User: The target is the cyclophilin TM1367-like domain-containing protein from Terriglobia.

Target sequence: MTMYKVIIRVGDIVLDCEWNDSPTANLIHAALPIDARGNYWGGEIYFEIPVQAPQEERARAVVEPGTVAYWPAGHCLCVFWGPTPASEGDECRAASAVNIVGRVINADVLPGLTAREIRVEAGT

Starting nanobody binder, numbered sequentially along its chain: QVQLQESGGGLVQPGGSLRLSCAASGSVSSIYLMGWYRQPPGKQREWVATIDKFGTLEYADSVKGRFAISRDNAKNTVYLQMNDLKPEDTAVYYCNAMTRSGESWGQGTQVTVSS

Predicted structure:
């Protein structure tokens, strides 16, 4: 099992992430650093990245809070922390199936996000 | 910007059928997926169904087996076929598009299921 340390900066807030060794995670890590502009969707922020990856066999629509995922339909990186407009109950539900890339370690800061300026970079 | 126009709502008896349409115009190439939401009287808007650009379909549990979402790419139009309608399906139905710049919403179309 190989894991990456990745930083997602959302304005002045820093998200400390651990990414898995999936094919999608490897492709995105190889494209870092990435600058983007985020869009909020309930308990989710998503942003387009310059990475095209196919839907993985283990892709799913319902994820855990704090999940970092890649959305093939939009070529977007996504971070979830709560219910979205597509959710039933308390679940975190993506608009369609996503590839799981990692998790935010300091996930308690996620509900406080308001900025849209995003930088994704490799951690130390 | 994406503009969405719904049509096809109306009054129908329980057990009946309706077909909703949502025509997209403007920056349609920026659309990642389209879907349907509804707002029942006195309740919050709730998700119904989505179709993404790959044709993957998703449905809320309450409508599975009764509703079918589909798309006509030549017309930039998404449909919701609603069968076996029940009084609890009464709502304003909204079309939604998720785009590169955020969500776009239609104005809504009323569906009333009553004898």
């Amino acid at each position: 099992m190989t894991m990456y340390k990745v930083i997602i900066r959302v304005g002045d807030i820093v998200l400390d992430c651990e990414w898995n060794d999936s094919p999608t995670a490897n492709l995105i890590h190889a494209a870092l650093p990435i600058d983007a502009r985020g869009n909020y969707w309930g308990g989710e922020i998503y942003f387009e990245i310059p990475v095209q990856a196919p839907q993985e066999e283990r892709a799913r629509a319902v994820v855990e809070p704090g999940t970092v995922a890649y959305w093939p339909a939009g070529h977007c990186l996504c971070v979830f922390w709560g219910p979205t407009p597509a959710s039933e109950g308390d679940e975190c539900r993506a608009a369609s199936a996503v590839n799981i890339v990692g998790r935010v370690i300091n996930a308690d800061v996620l509900p406080g996000l308001t900025a849209r300026e995003i930088r994704v970079e490799a951690g130390t | 910007q994406v503009q969405l126009q719904e049509s096809g709502g109306g009054l129908v008896q329980p057990g009946g059928s309706l077909r909703l349409s949502c025509a997209a115009s403007g920056s349609v190439s920026s659309i990642y997926l389209m879907g349907w939401y509804r707002q029942p009287p006195g309740k919050q808007r709730e998700w119904v169904a989505t179709i993404d650009k790959f044709g993957t379909l998703e449905y809320a549990d309450s409508v599975k087996g009764r509703f079918a979402i589909s798309r006509d790419n030549a017309k930039n139009t998404v449909y919701l076929q609603m069968n076996d309608l029940k009084p609890e399906d009464t709502a304003v139905y909204y079309c939604n598009a998720m785009t590169r710049s955020g969500e776009s919403w239609g104005q809504g179309t009323q569906v009333t299921v009553s004898s």

Reply: All structures and binding effects discussed here are computed, not measured.

User: What happens when the binder has phenylalanine in place of Thr99 and isoleucine in place of Glu103?

Reply: Both sit in CDR3, where Thr99 grazes target Tyr46 and Glu103 lies against target Trp41 and hydrogen-bonds to it. Predicted affinity decreases sharply, so neither swap is kept. The variant cannot be placed reliably on the target. Added bulk or the loss of that hydrogen bond could be responsible.

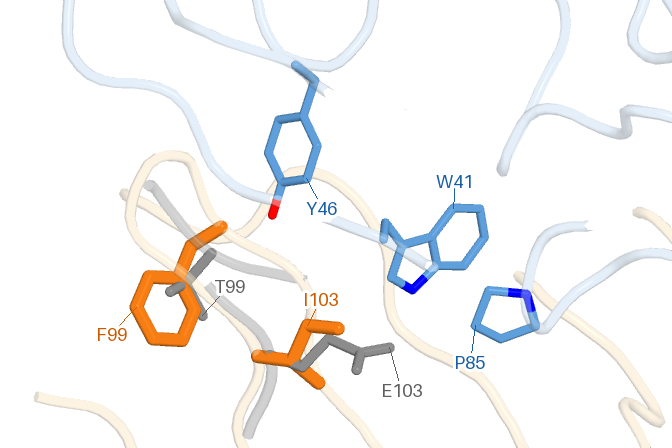
Phe99 and Ile103 are laid onto the starting pose, with old side chains gray, new ones orange, and target Trp41, Tyr46 and Pro85 blue. Dashes in these pictures mark polar contacts in a single prediction; a bond that most other predictions lack is treated as absent in the text.

User: What about leucine in place of Phe54?

Reply: This CDR2 residue rests on target Pro72 and Ala73. The variant is expected to be a stronger binder and becomes the parent sequence. Leucine keeps both contacts, although binder Lys53 loses its packing and hydrogen bond with Ala73. A smaller side chain may suit this helical patch, but the contacts do not explain the gain.

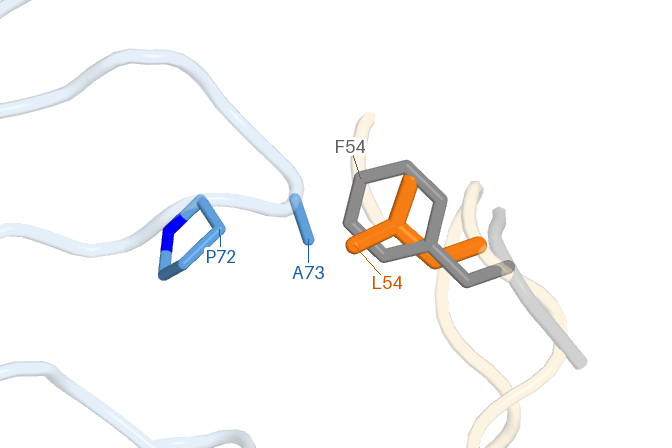
Leucine replaces Phe54 beside target Pro72 and Ala73.

User: And phenylalanine in place of Tyr32?

Reply: Tyr32, in CDR1, lies against target Trp71, Gly74 and Cys76. Predicted affinity is about the same, and the parent sequence stands. Phenylalanine meets the same residues, which suggests that the hydroxyl adds little.

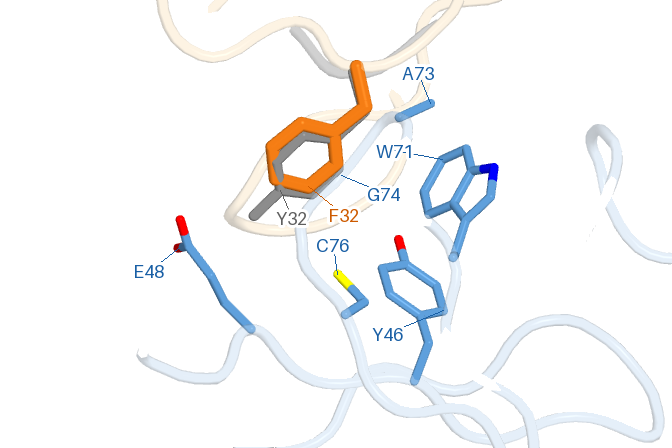
Phenylalanine replaces Tyr32 near target Trp71, Gly74 and Cys76.

User: What does isoleucine in place of Leu54 do?

Reply: Leu54 covers target Pro72 and Ala73. The swap leaves predicted affinity essentially unchanged, so leucine stays. Isoleucine only brushes those residues and target Gln55, so close packing here may be dispensable.

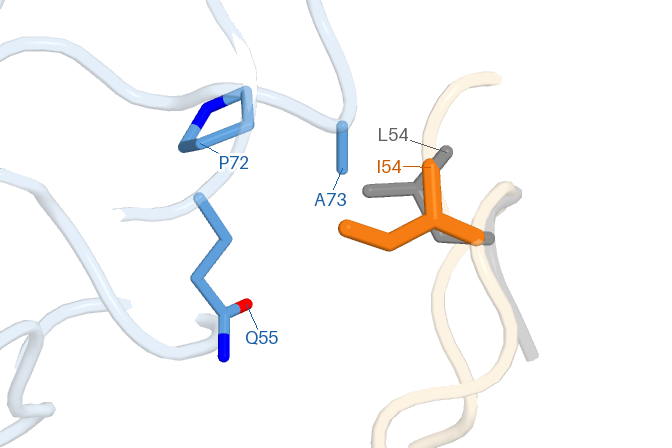
Isoleucine replaces Leu54 near target Gln55, Pro72 and Ala73.

User: How about alanine in place of Leu33, with arginine in place of Lys53?

Reply: Leu33 in CDR1 contacts target Trp71 and Ala95, while Lys53 in CDR2 hardly reaches target Ala73. Predicted affinity increases, and both swaps enter the parent sequence. Ala33 still meets Trp71, and Arg53 hydrogen-bonds to the Ala73 backbone. Binder Glu58 now rests on target Ser96, and the backbone of binder Thr99 bonds to target Tyr46, while binder Thr50 loses its bond to the Ala95 backbone. Less bulk may let the binder settle differently, or arginine's reach may help, but this step cannot separate the two.

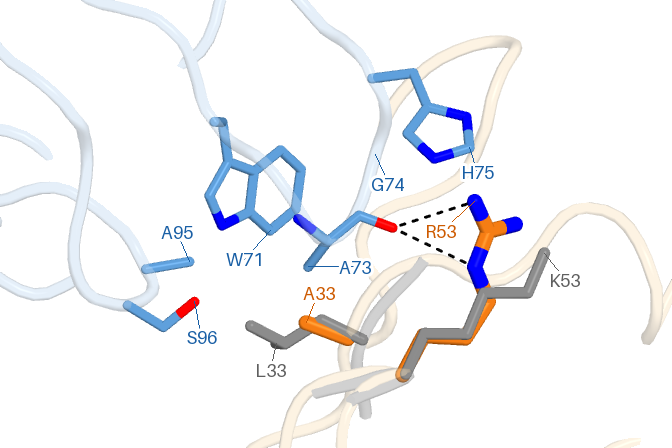
Ala33 and Arg53 replace leucine and lysine near target Trp71, Ala73 and Ala95.

User: What comes of histidine in place of Tyr32?

Reply: Tyr32 now hydrogen-bonds to target Glu48 as well as touching Trp71, Gly74 and Cys76. The variant is expected to bind about as well, and it is not adopted. Histidine keeps all but the Cys76 contact, and binder Arg53 gains hydrogen bonds to target His75 and the Pro72 backbone. Extra hydrogen bonds need not raise predicted affinity, perhaps because they replace bonds to water.

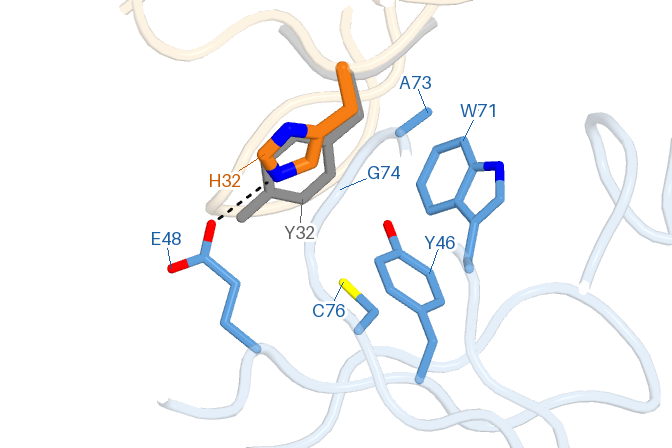
Histidine replaces Tyr32 near target Glu48, Trp71, Gly74 and Cys76.

User: And leucine in place of Met98?

Reply: Met98 in CDR3 sits among target Trp41, Tyr46, Trp71 and Ala95. Here predicted affinity increases, and leucine is carried forward. It touches only the two tryptophans. Being hydrophobic but less flexible than methionine, it may fit this aromatic pocket while giving up less freedom of motion.

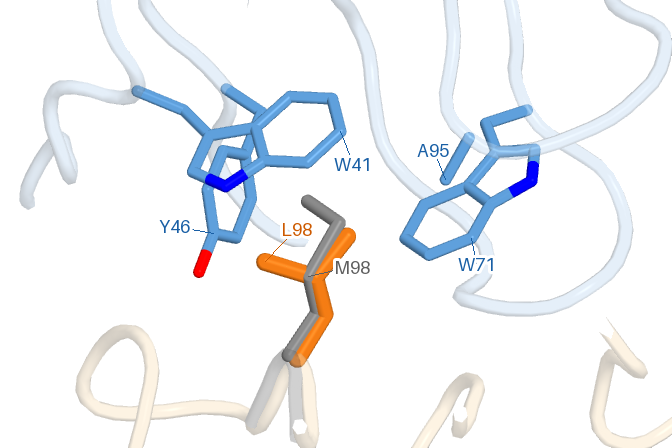
Leucine replaces Met98 among target Trp41, Tyr46, Trp71 and Ala95.

User: Suppose the binder has proline in place of Tyr32 and glutamine in place of Glu103?

Reply: Tyr32 engages target Glu48, Trp71, Gly74 and Cys76, and Glu103 engages target Trp41. This is expected to be a much weaker binder, so both swaps are dropped. The binder shifts, neither new residue holds a lasting contact, and binder Glu58 leaves target Ser96. Proline may distort CDR1, or position 103 may need its charge.

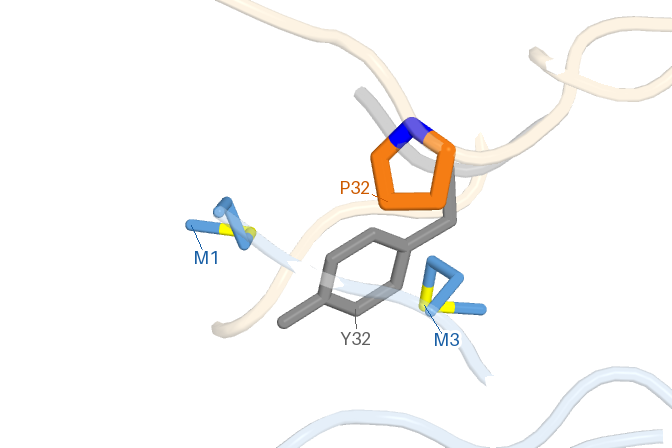
Proline replaces Tyr32, with the old binder laid onto the new pose and target Met1 and Met3 drawn.

User: What about methionine in place of Gly102?

Reply: Gly102 in CDR3 lightly touches target Asn39 and Tyr46. Predicted affinity decreases, and glycine stays. Methionine merely skims Tyr46, so it may cost the loop a shape that glycine allows without adding useful packing.

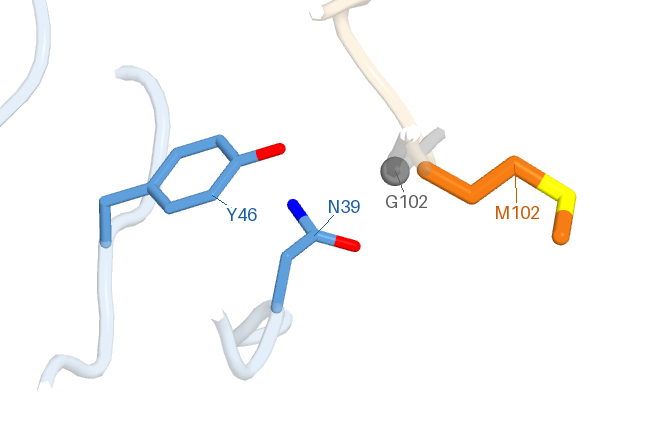
Methionine replaces Gly102 near target Asn39 and Tyr46.

User: What happens with phenylalanine in place of Leu54 and methionine in place of Leu98?

Reply: Leu54 rests on target Pro72 and Ala73, and Leu98 on target Trp41 and Trp71. Predicted affinity decreases greatly, so both leucines remain. The restored residues make their earlier contacts, with Met98 again reaching target Tyr46 and Ala95, while binder Glu58 loses target Ser96. The direction agrees with the earlier single swaps, though the contacts hardly explain the size of the drop.

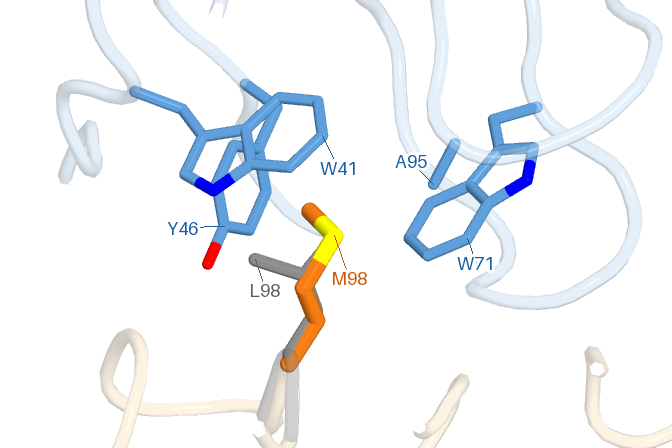
Methionine replaces Leu98 among target Trp41, Tyr46, Trp71 and Ala95.

User: How about methionine in place of Thr50 and valine in place of Gly102?

Reply: Thr50 in CDR2 just reaches target Ala95, and Gly102 grazes target Asn39 and Tyr46. A far weaker binder is expected, and the parent sequence is retained. Met50 presses on Ala95 and binder Thr56 on target Ser96, but Val102 finds no stable partner and binder Leu98 loses target Trp71. Bulk at either site may pry CDR3 from its pocket.

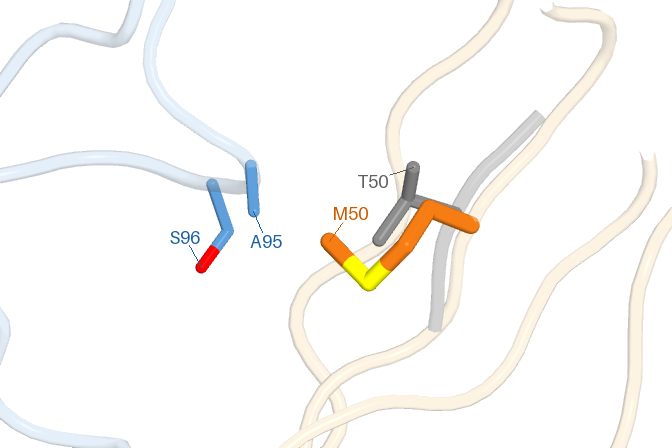
Methionine replaces Thr50 beside target Ala95 and Ser96.

User: And aspartate in place of Leu98?

Reply: Leu98 nestles against target Trp41 and Trp71. Predicted affinity decreases steeply, and the swap is discarded. No dependable bound arrangement emerges, probably because burying a charge among aromatic rings is costly.

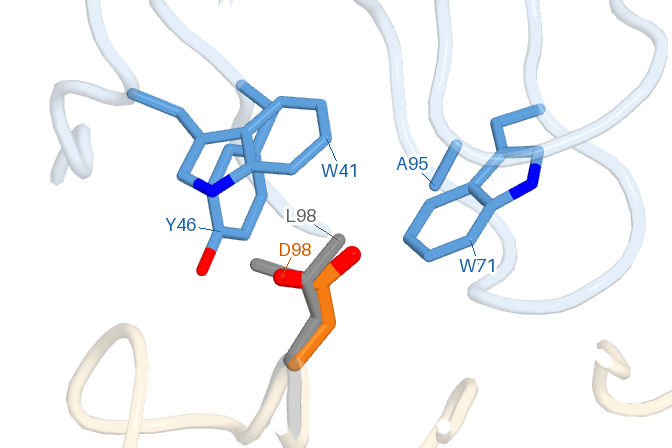
Aspartate replaces Leu98, laid onto the parent's pose among target Trp41, Tyr46, Trp71 and Ala95.

User: What does serine in place of Arg100 do?

Reply: Arg100 in CDR3 forms a salt bridge with target Glu48, and its backbone hydrogen-bonds to target Asn39. Predicted affinity holds steady, and arginine stays. Serine keeps the backbone bond without the salt bridge, suggesting that the charge pair contributes little overall.

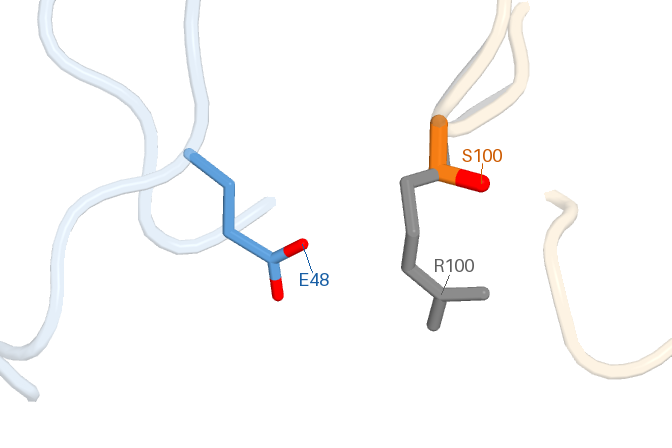
Serine replaces Arg100 near target Glu48.

User: What about leucine in place of Tyr32, with serine in place of Glu58?

Reply: Tyr32 contacts target Glu48, Trp71, Gly74 and Cys76. Glu58 in CDR2 leans on target Ser96 and hydrogen-bonds to the Ala97 backbone. Little change in affinity is predicted, and neither swap is kept. Leu32 retains Trp71 and Gly74, while Ser58 has no persistent contact. Binder Arg100 gains packing on Glu48, and the backbone of binder Gly102 bonds to target Asn39, possibly offsetting the losses.

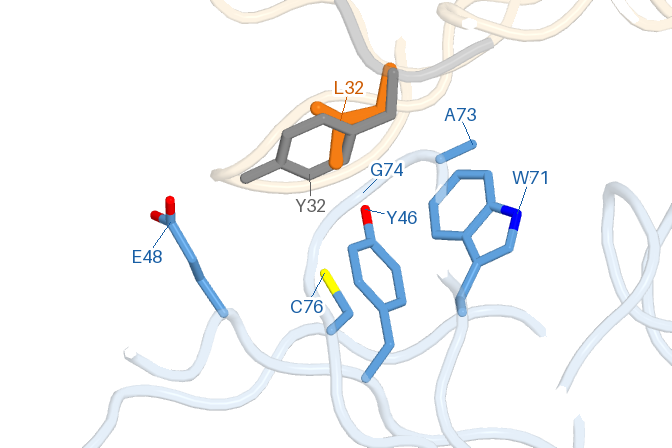
Leucine replaces Tyr32 near target Glu48, Trp71, Gly74 and Cys76.

User: And phenylalanine in place of Leu98, with tyrosine in place of Arg100?

Reply: Leu98 touches target Trp41 and Trp71, and Arg100 pairs with target Asn39 and Glu48. The variant is expected to be a much weaker binder, so the parent sequence stands. Its position on the target is uncertain. A rigid ring may overcrowd the pocket around position 98, though Tyr100 could also be responsible.

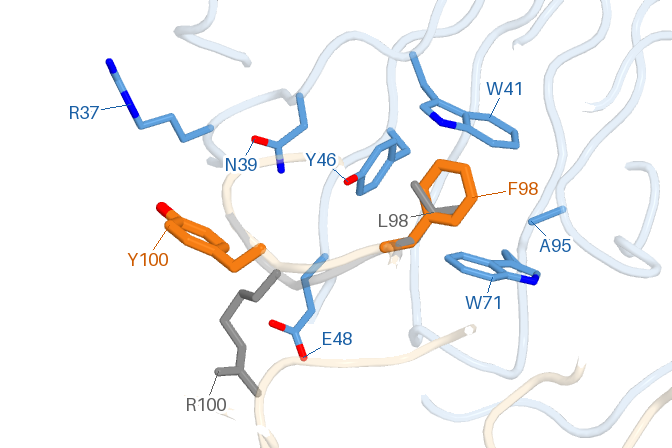
Phe98 and Tyr100 are laid onto the parent's pose near target Asn39, Trp41, Tyr46, Glu48 and Trp71.

User: What comes of phenylalanine in place of Tyr32 and methionine in place of Leu98?

Reply: Tyr32 bonds to target Glu48 and lies on Trp71, Gly74 and Cys76, while Leu98 meets target Trp41 and Trp71. Predicted affinity stays about level, and the pair is not adopted. Phe32 keeps the packing without the bond, Met98 adds target Tyr46 and Ala95, and binder Arg53 and Arg100 settle against target Ala73 and Glu48, respectively. These gains may offset the loss of leucine, whose advantage seems to depend on context.

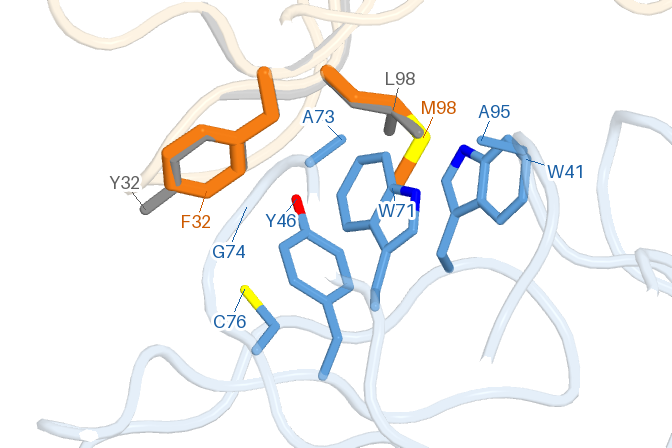
Phe32 and Met98 replace tyrosine and leucine near target Trp41, Tyr46, Trp71 and Cys76.

User: How about phenylalanine in place of Tyr32 and aspartate in place of Glu103?

Reply: Tyr32 has those same contacts, and Glu103 both touches and hydrogen-bonds to target Trp41. Predicted affinity increases, and both swaps join the parent sequence. Phe32 gives up only the bond to target Glu48, and Asp103 keeps both interactions with Trp41. Binder Leu98 gains packing on target Tyr46, the backbone of binder Gly102 bonds to that tyrosine, and binder Arg100 rests against Glu48. The shorter acid may draw CDR3 closer. Phe32 alone makes little difference in an earlier parent, but Asp103 is never tried alone, so the credit belongs to the pair.

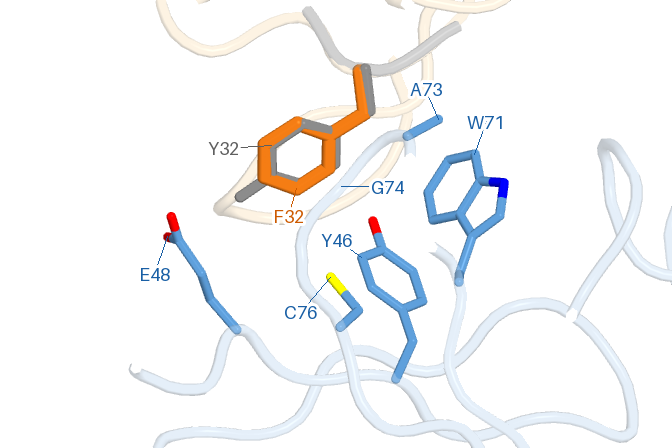
Phenylalanine replaces Tyr32 near target Glu48, Trp71, Gly74 and Cys76.

User: Which design is best overall?

Reply: It is the one carrying Phe32, Ala33, Arg53, Leu54, Leu98 and Asp103: QVQLQESGGGLVQPGGSLRLSCAASGSVSSIFAMGWYRQPPGKQREWVATIDRLGTLEYADSVKGRFAISRDNAKNTVYLQMNDLKPEDTAVYYCNALTRSGDSWGQGTQVTVSS

It is expected to be a much stronger binder than the starting nanobody, and its interface is predicted with confidence.

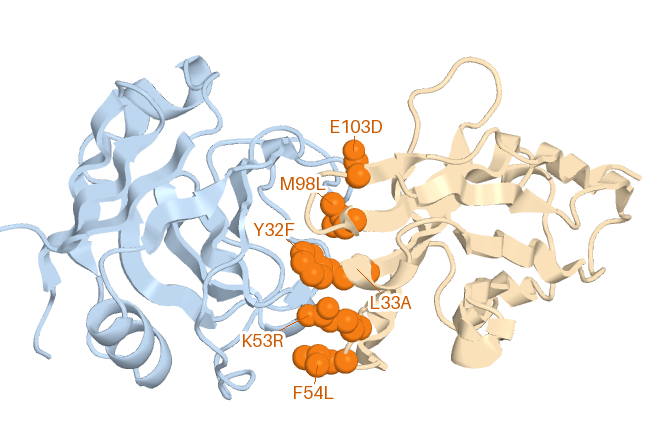
The whole complex shows the target in pale blue and the binder in pale orange, with side chains that differ from the start as orange spheres.

User: What does this target want from a binder?

Reply: The predictions favor moderately sized hydrophobic side chains against target Trp41, Tyr46 and Trp71. On the binder, that means leucine at 98 and a residue such as phenylalanine at 32, where tyrosine, histidine and leucine also appear tolerated. They favor an acid at 103 to hydrogen-bond with Trp41, and glycine at 102, in a CDR3 whose backbone bonds to target Asn39 and Tyr46.

Around target Trp71 to Ala73, they favor leucine or isoleucine at binder position 54, and alanine at 33 together with arginine at 53. Binder Asp52 meets target Ala73 and Ser96, framework Tyr37 meets target Pro85, and framework Trp47 meets target Ala86 and Arg93, but no step tests those three positions. The side chains of binder Glu58 and Arg100 seem to matter little.

The predictions argue against a negative charge at 98 and bulk at 102. Proline at 32, methionine at 50, aromatic rings at 98 to 100 and uncharged residues at 103 also look unfavorable, though each appears only alongside another swap.